The binder, an antibody Fv, covered a largely helical surface of an Lrp/AsnC family transcriptional regulator from Tateyamaria sp. Its heavy chain lay over a leucine flanked by glutamates, and its light chain over a patch of proline, phenylalanine and histidine. Every structure and binding outcome described here was computed, not measured.

Target: MSTCVFIQIRCRPGTTYKVAEEITLREIHSELYSTSGAYDLLMKLYVPADQDVGKFINEHLLDIDGIERSMTTMTFKVF

Starting binder: VH: EVKLQESGGGLVQPGGSLKLSCATSGFSIDEYLMYWVRQTPEKRLEWVAYITIYDARTYYPDTVKGRFTISRDNAKNTLYLQMSRLKSEDTAMYYCARKDLRTRESYWGQGTTVTVSS VL: DIVLTQSPSSLSASLGDTITITCHASQNIYFLLSWYQQKPGNIPKLLIYKASILFTGVPSRFSGSGSGTGFTLTISSLQPEDIATYYCQQTNKLMPTFGGGTKLEIK

Backbone model:
Amino acid sequence: MSTCVFIQIRCRPGTTYKVAEEITLREIHSELYSTSGAYDLLMKLYVPADQDVGKFINEHLLDIDGIERSMTTMTFKVF
Amino acid sequence: EVKLQESGGGLVQPGGSLKLSCATSGFSIDEYLMYWVRQTPEKRLEWVAYITIYDARTYYPDTVKGRFTISRDNAKNTLYLQMSRLKSEDTAMYYCARKDLRTRESYWGQGTTVTVSS
Amino acid sequence: DIVLTQSPSSLSASLGDTITITCHASQNIYFLLSWYQQKPGNIPKLLIYKASILFTGVPSRFSGSGSGTGFTLTISSLQPEDIATYYCQQTNKLMPTFGGGTKLEIK
């Protein structure tokens, strides 16, 4: 059983593709897109229900060089 | 057709050096994750180096860091592994491989044998 | 580096059996575990990634489960082509490492 989470990621100028590559090397994401607007990447991932989502993000995402900030959206119901 | 051909293996004494080559065709090596993996006589699998697409960053496990260097020559479509200060535990079949990070498909060469013994 | 410990190191089973192979990680790797199959004379091939997702073309008799430090590969209805060595691999933030392998034989 897993929790679906969306994360928007803002990268330093010139680092977006390097950050995306790091995410894919670690196999964190279910889906990963480059985006326009206030953020540079949109990631969908599933975290097992028995794991701490915030701790996972700190340990596996936020240590990637190039990430300036992120915004996590937890989900509750699929229609 | 995707092809990878390793060469440069052989018998070497402890403390020695070898440079492995991987000639590739059917793709551009700067467009994929390229790596070296080895399988010991005991059938253990180990990733020993990879080089990234963006900025050609290189990564090594602690067991080979400082002794092995991965590099590529994009004009020759060739991947290299420079090995130095070789140890008996480096004895293995060394494979060159390409991984597609989106599909997870991998292509491996046939391997080249490195034997480190007195 | 993260150490992965597989159990058992070898296993003998009959056609049609259901078997399980375990992989224990030396630290929390969440869901970042893959399973590979290496048939004799061949390179390893991906079976399962992210602990439980079947790779393209893999029969549904293969399944994976687990999170954190404990993971299981299950093969149901064993077939002759399942004779292989099975490896777990972690893709946490460090250089990928493999388990020691589990050799599966048919009685």

Numbering runs sequentially along each chain and follows no antibody scheme. Binder residues are marked heavy or light, and all others belong to the target. Each mutant was built on the template, the best design up to that point.

## Mutant 1

The swaps were heavy L101F and light L32F/F55H/T91N. Heavy Leu101 had rested on the target's Leu25 and light Leu32 on its His60. Light Thr91 had grazed Leu25 through Glu27, and light Phe55 had no lasting contact. The predicted verdict was neutral. Heavy Phe101 added Thr24, and light Phe32 added Ile28 and Phe56, so extra contact did not by itself mean improvement.

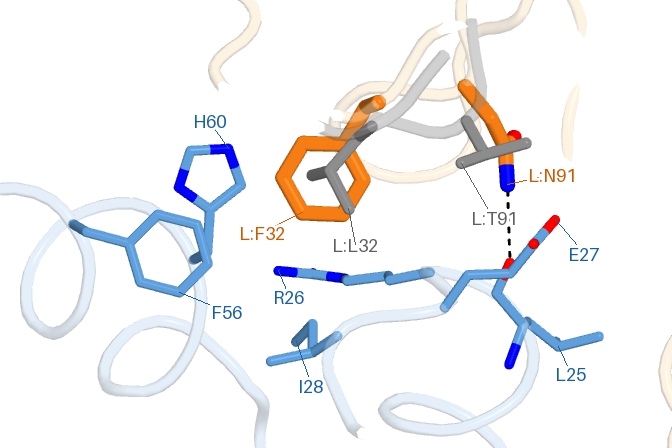
Light L32F/T91N, with old side chains gray and new ones orange, beside target Leu25, Ile28, Phe56 and His60 in blue. Here and below, any dashes link polar atoms that lie close in one sampled model; some don't hold up in repeat predictions, and the text doesn't count them.

## Mutant 2

Heavy T52H and light F31L replaced a threonine lying against Glu21 and a ring spanning Pro48 and Phe56. This mutant was predicted to be less able to bind. Heavy His52 gained a hydrogen bond to Glu22, but light Leu31 lost Phe56, and heavy Arg57 lost its salt bridge to Glu21. Either swap could have been responsible.

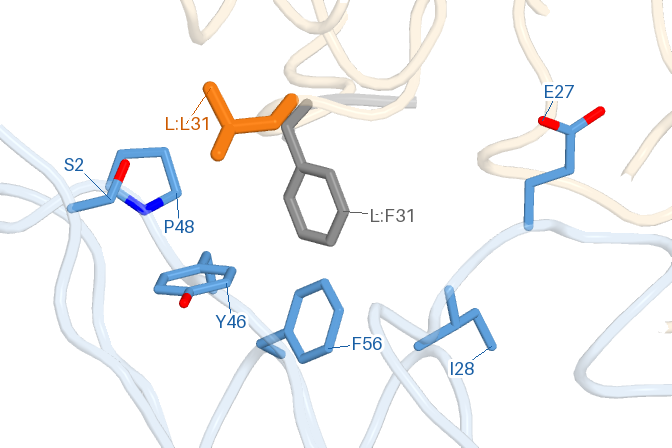
Light F31L beside target Pro48 and Phe56.

## Mutant 3

Heavy D55Y/Y59D came with light Y30I/T91S. Heavy Asp55 had brushed Lys18, heavy Tyr59 had hydrogen-bonded to Glu22, and light Thr91 had made only glancing contact. Light Tyr30 had lain against Gln51, Phe56 and His60 while bonding to Glu59. In the model, the set seemed to hurt binding. Heavy Tyr55 reached Tyr17 and Lys18, but heavy Asp59 lost Glu22, and light Ile30 kept only Phe56 and His60. Removing two hydroxyls that served target glutamates was a plausible cost.

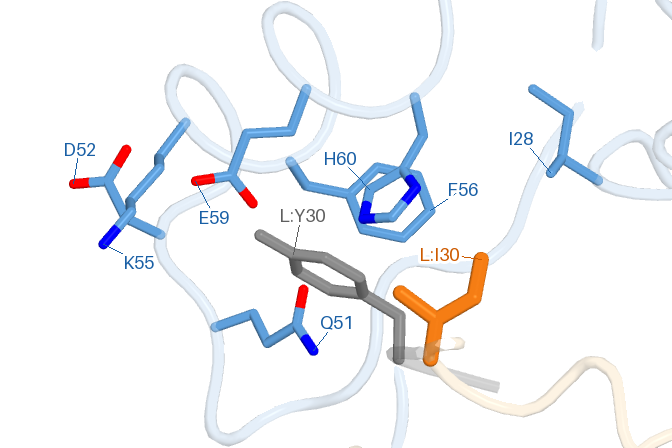
Light Y30I beside target Gln51, Phe56, Glu59 and His60.

## Mutant 4

Heavy Y54F was paired with light F31V. The tyrosine had touched Tyr17 and Glu21, and the phenylalanine Pro48 and Phe56. Relative to the template, modelled binding moved downward. Heavy Phe54 kept a backbone hydrogen bond to Glu21, while light Val31 held only Pro48. Shortening light residue 31 had again given up Phe56, making it the likelier cause.

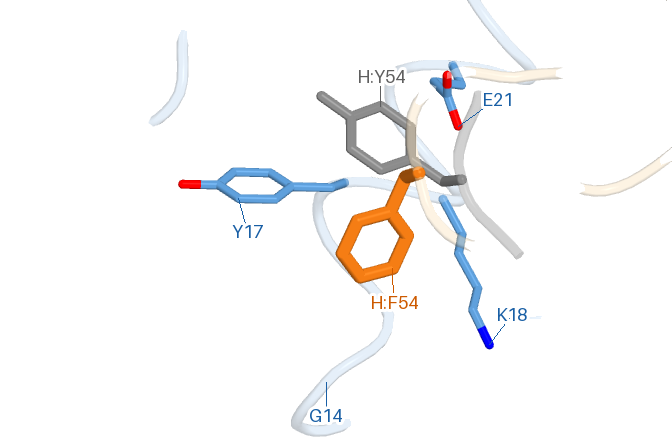
Heavy Y54F beside target Tyr17, Lys18 and Glu21.

## Mutant 5

Light L94P changed a CDR-L3 leucine with no stable target contact. The computed verdict was neutral. The proline only skimmed Glu22, and neighbouring light Lys93 let go of Glu59 at no apparent net cost.

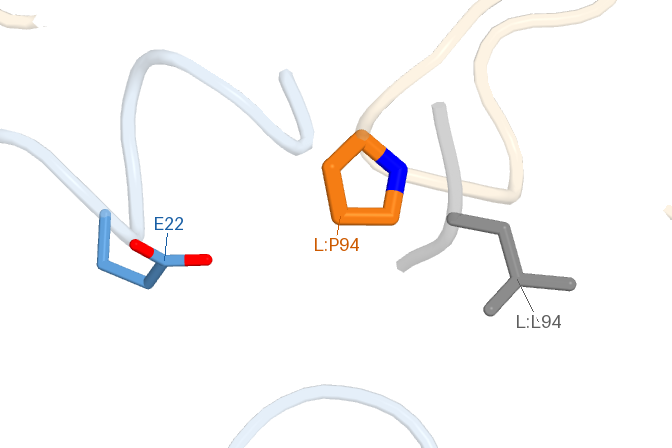
Light L94P beside target Glu22.

## Mutant 6

Heavy D55Y/Y59W replaced the CDR-H2 aspartate near Lys18 and the tyrosine bonded to Glu22. The mutant was expected to bind about as well as the template. Heavy Tyr55 leaned on Lys18 and bonded to the Gly14 backbone, whereas heavy Trp59 hardly reached Glu22. Gain and loss may have cancelled.

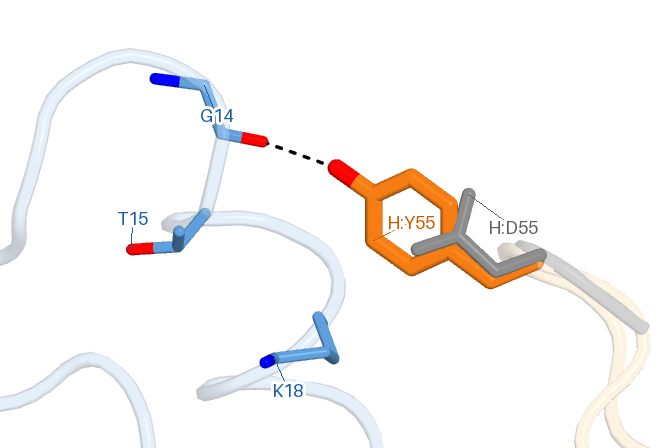
Heavy D55Y beside target Gly14, Thr15 and Lys18.

## Mutant 7

Heavy Y54G removed the CDR-H2 ring that had rested on Tyr17 and Glu21. The swap seemed to help predicted binding, and this mutant became the template. Glycine scarcely met Glu21, but heavy Thr52 now reached Leu25, heavy Leu101 reached Glu27, and light Leu32 reached Ile28. A smaller, more flexible residue may have let the binder settle differently.

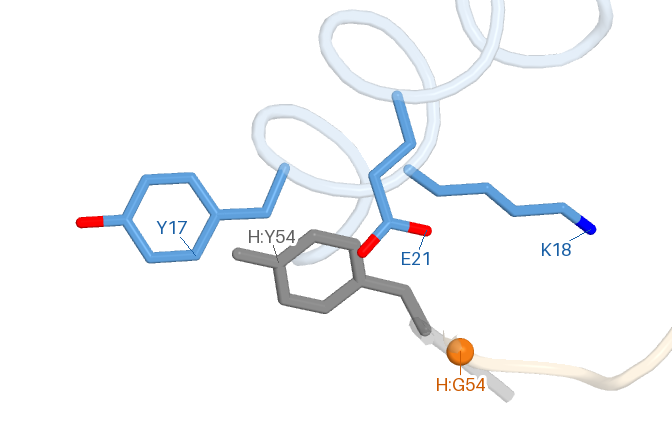
Heavy Y54G beside target Tyr17, Lys18 and Glu21.

## Mutant 8

Heavy G54F and light Y30I replaced the glycine near Glu21 and the tyrosine contacting Gln51, Phe56, Glu59 and His60. Modelled binding moved sharply downward. Heavy Phe54 met Tyr17 and Lys18, while heavy Tyr50 and heavy Thr52 came off Leu25. Light Ile30 lost Gln51 and Glu59. Both the restored bulk and the missing hydrogen bond may have mattered.

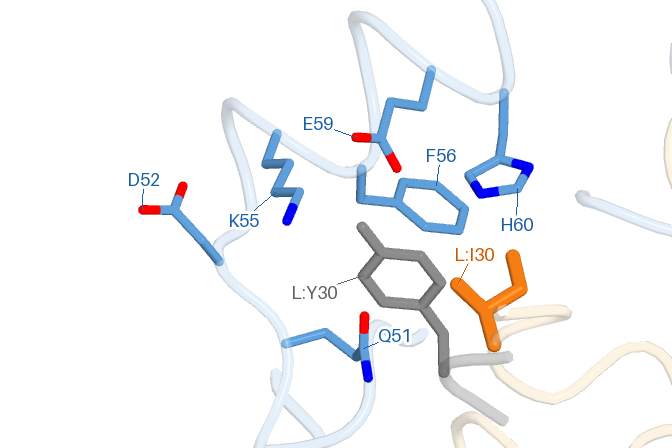
Light Y30I beside target Gln51, Phe56, Glu59 and His60.

## Mutant 9

Light L32Q/L94P exchanged two leucines, the first now lying on Ile28 and the second on Leu25 and Arg26. The predicted verdict was a gain, and both swaps entered the template. Light Gln32 hydrogen-bonded to His60 and the Arg26 backbone, which light Thr91 also engaged, while light Pro94 made only faint contacts. Since the proline alone had been neutral on an earlier template, glutamine's amide probably contributed more, finding polar partners that leucine could not satisfy.

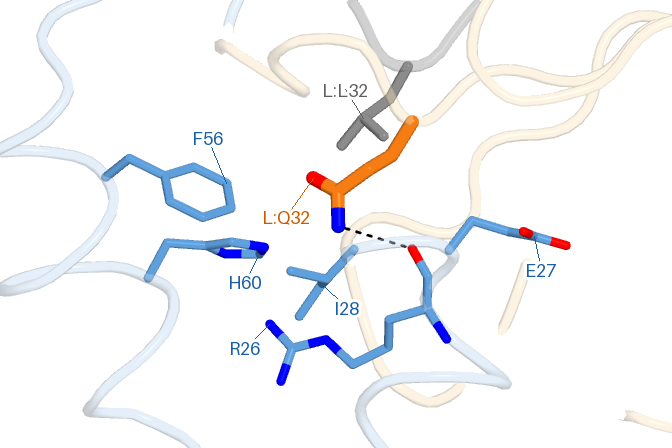
Light L32Q beside target Arg26, Ile28 and His60.

## Mutant 10

Heavy D55E accompanied light F31L. The aspartate had sat near the like-charged Glu21, and the phenylalanine against Ile28, Val47, Pro48 and Phe56. The mutant was predicted to be far less able to bind. Heavy Glu55 merely grazed Lys18, light Leu31 touched only Tyr46 and Pro48, and light Gln32 lost its bond to His60. The aromatic ring again appeared important, though it was never swapped alone.

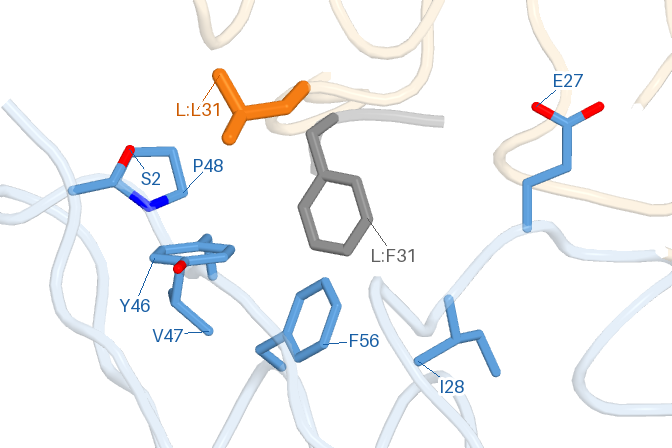
Light F31L beside target Ile28, Tyr46, Val47, Pro48 and Phe56.

## Mutant 11

Heavy K99Y replaced a CDR-H3 lysine that no longer held Glu27 or any other target residue. The swap seemed binding-neutral in the model. The tyrosine settled against Leu25, apparently adding little.

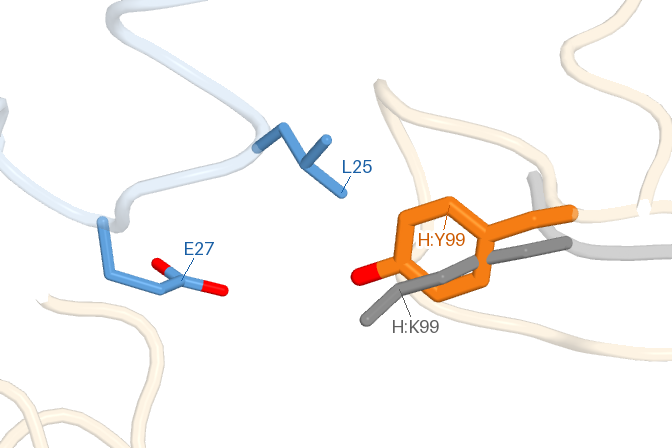
Heavy K99Y beside target Leu25 and Glu27.

## Mutant 12

Light Y49H changed a framework tyrosine that had just brushed Glu27. Computed binding moved neither up nor down. Histidine hydrogen-bonded to Glu27, but light Asn92 lost its backbone bond to Arg26, perhaps an even trade.

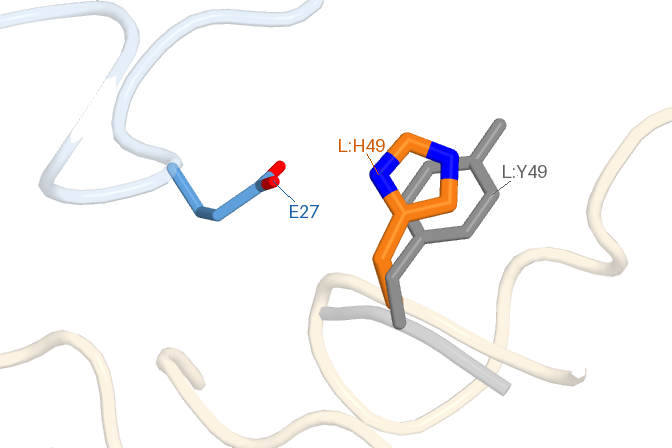
Light Y49H beside target Glu27.

## Mutant 13

The swaps were heavy D55E/R57K/R104S and light K50D. Heavy Asp55 had been near Glu21, while heavy Arg57 and heavy Arg104 had formed salt bridges with Glu21 and Glu27, respectively. Light Lys50 had lain on Glu27 and bonded to the His29 backbone. The predicted verdict was a large loss. The binder could not be placed reliably, so its new contacts were unknown. Removing two positive charges near Glu27 and adding a negative one plausibly caused repulsion.

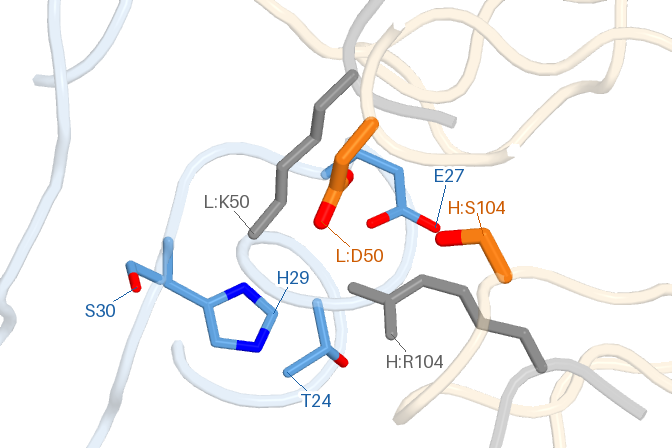
Light K50D and heavy R104S, laid onto the template's pose, beside target Thr24, Glu27 and His29.

## Mutant 14

Heavy R57E/R104Y and light Q32H/K50R altered the same two arginines, the glutamine linking Arg26 and His60, and the lysine by Glu27 and His29. The mutant was expected to be much less able to bind. Its position was too uncertain to read contacts from, but losing positive charge against an acidic surface was again a reasonable suspect, as was losing the amide.

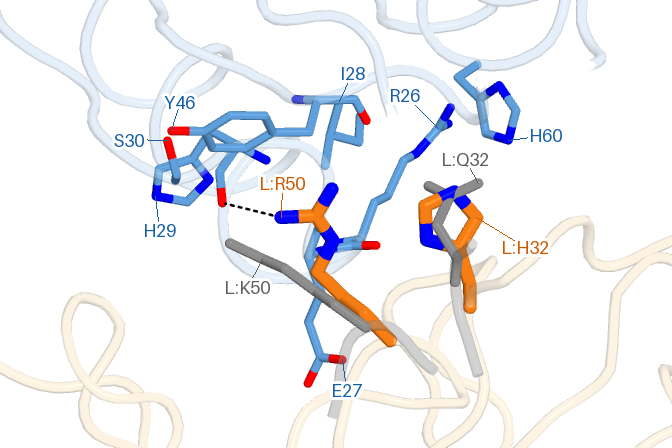
Light Q32H/K50R beside target Arg26, Glu27, His29 and His60.

## Mutant 15

Heavy D30S/R57P/K99Y came with light F55H. Of the old residues, only heavy Arg57 had held the target, at Lys18 and Glu21. The set seemed to help modelled binding and became the template. Heavy Pro57 kept Lys18 without the Glu21 salt bridge, heavy Tyr99 met Leu25, and the other two made no lasting contact. These contacts did not explain the gain, and heavy K99Y alone had been neutral.

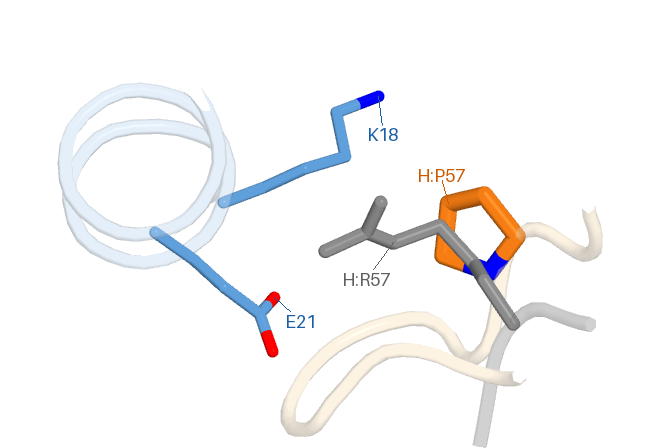
Heavy R57P beside target Lys18 and Glu21.

## What the predictions favored

Mutant 15 was the best design, predicted to bind far better than the start and with a confidently modelled interface. It carried heavy D30S/Y54G/R57P/K99Y and light L32Q/F55H/L94P.

Final binder: VH: EVKLQESGGGLVQPGGSLKLSCATSGFSISEYLMYWVRQTPEKRLEWVAYITIGDAPTYYPDTVKGRFTISRDNAKNTLYLQMSRLKSEDTAMYYCARYDLRTRESYWGQGTTVTVSS VL: DIVLTQSPSSLSASLGDTITITCHASQNIYFQLSWYQQKPGNIPKLLIYKASILHTGVPSRFSGSGSGTGFTLTISSLQPEDIATYYCQQTNKPMPTFGGGTKLEIK

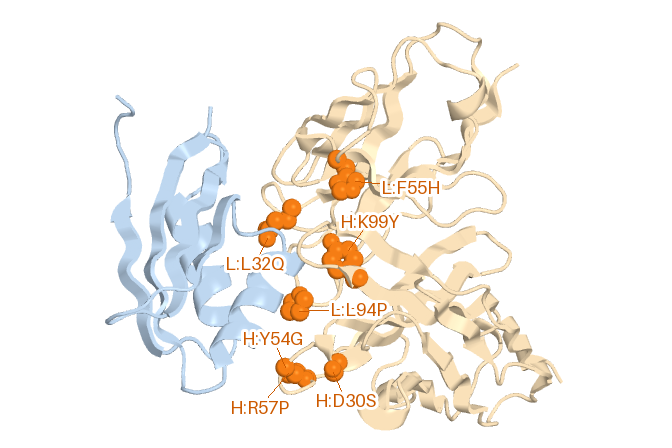
The final complex, with the target pale blue, the binder pale orange and side chains that differ from the start as orange spheres.

On the light chain, the predictions favored two aromatics and an amide: light Tyr30 for Phe56 and Glu59, light Phe31 across Pro48 and Phe56, and light Gln32 between His60 and the Arg26 backbone. On the heavy chain, they favored nonpolar and aromatic side chains around Leu25, supplied by heavy residues 33, 47, 50, 99 and 101, along with glycine at heavy 54. Glu27 appeared to want positive neighbours, heavy Arg104 and light Lys50, whereas the salt bridge to Glu21 was dispensable in the final combination.

The changes to avoid, all inferred from combined swaps, were aliphatic side chains at light 30 or 31, a ring restored at heavy 54, and loss of positive charge around Glu27.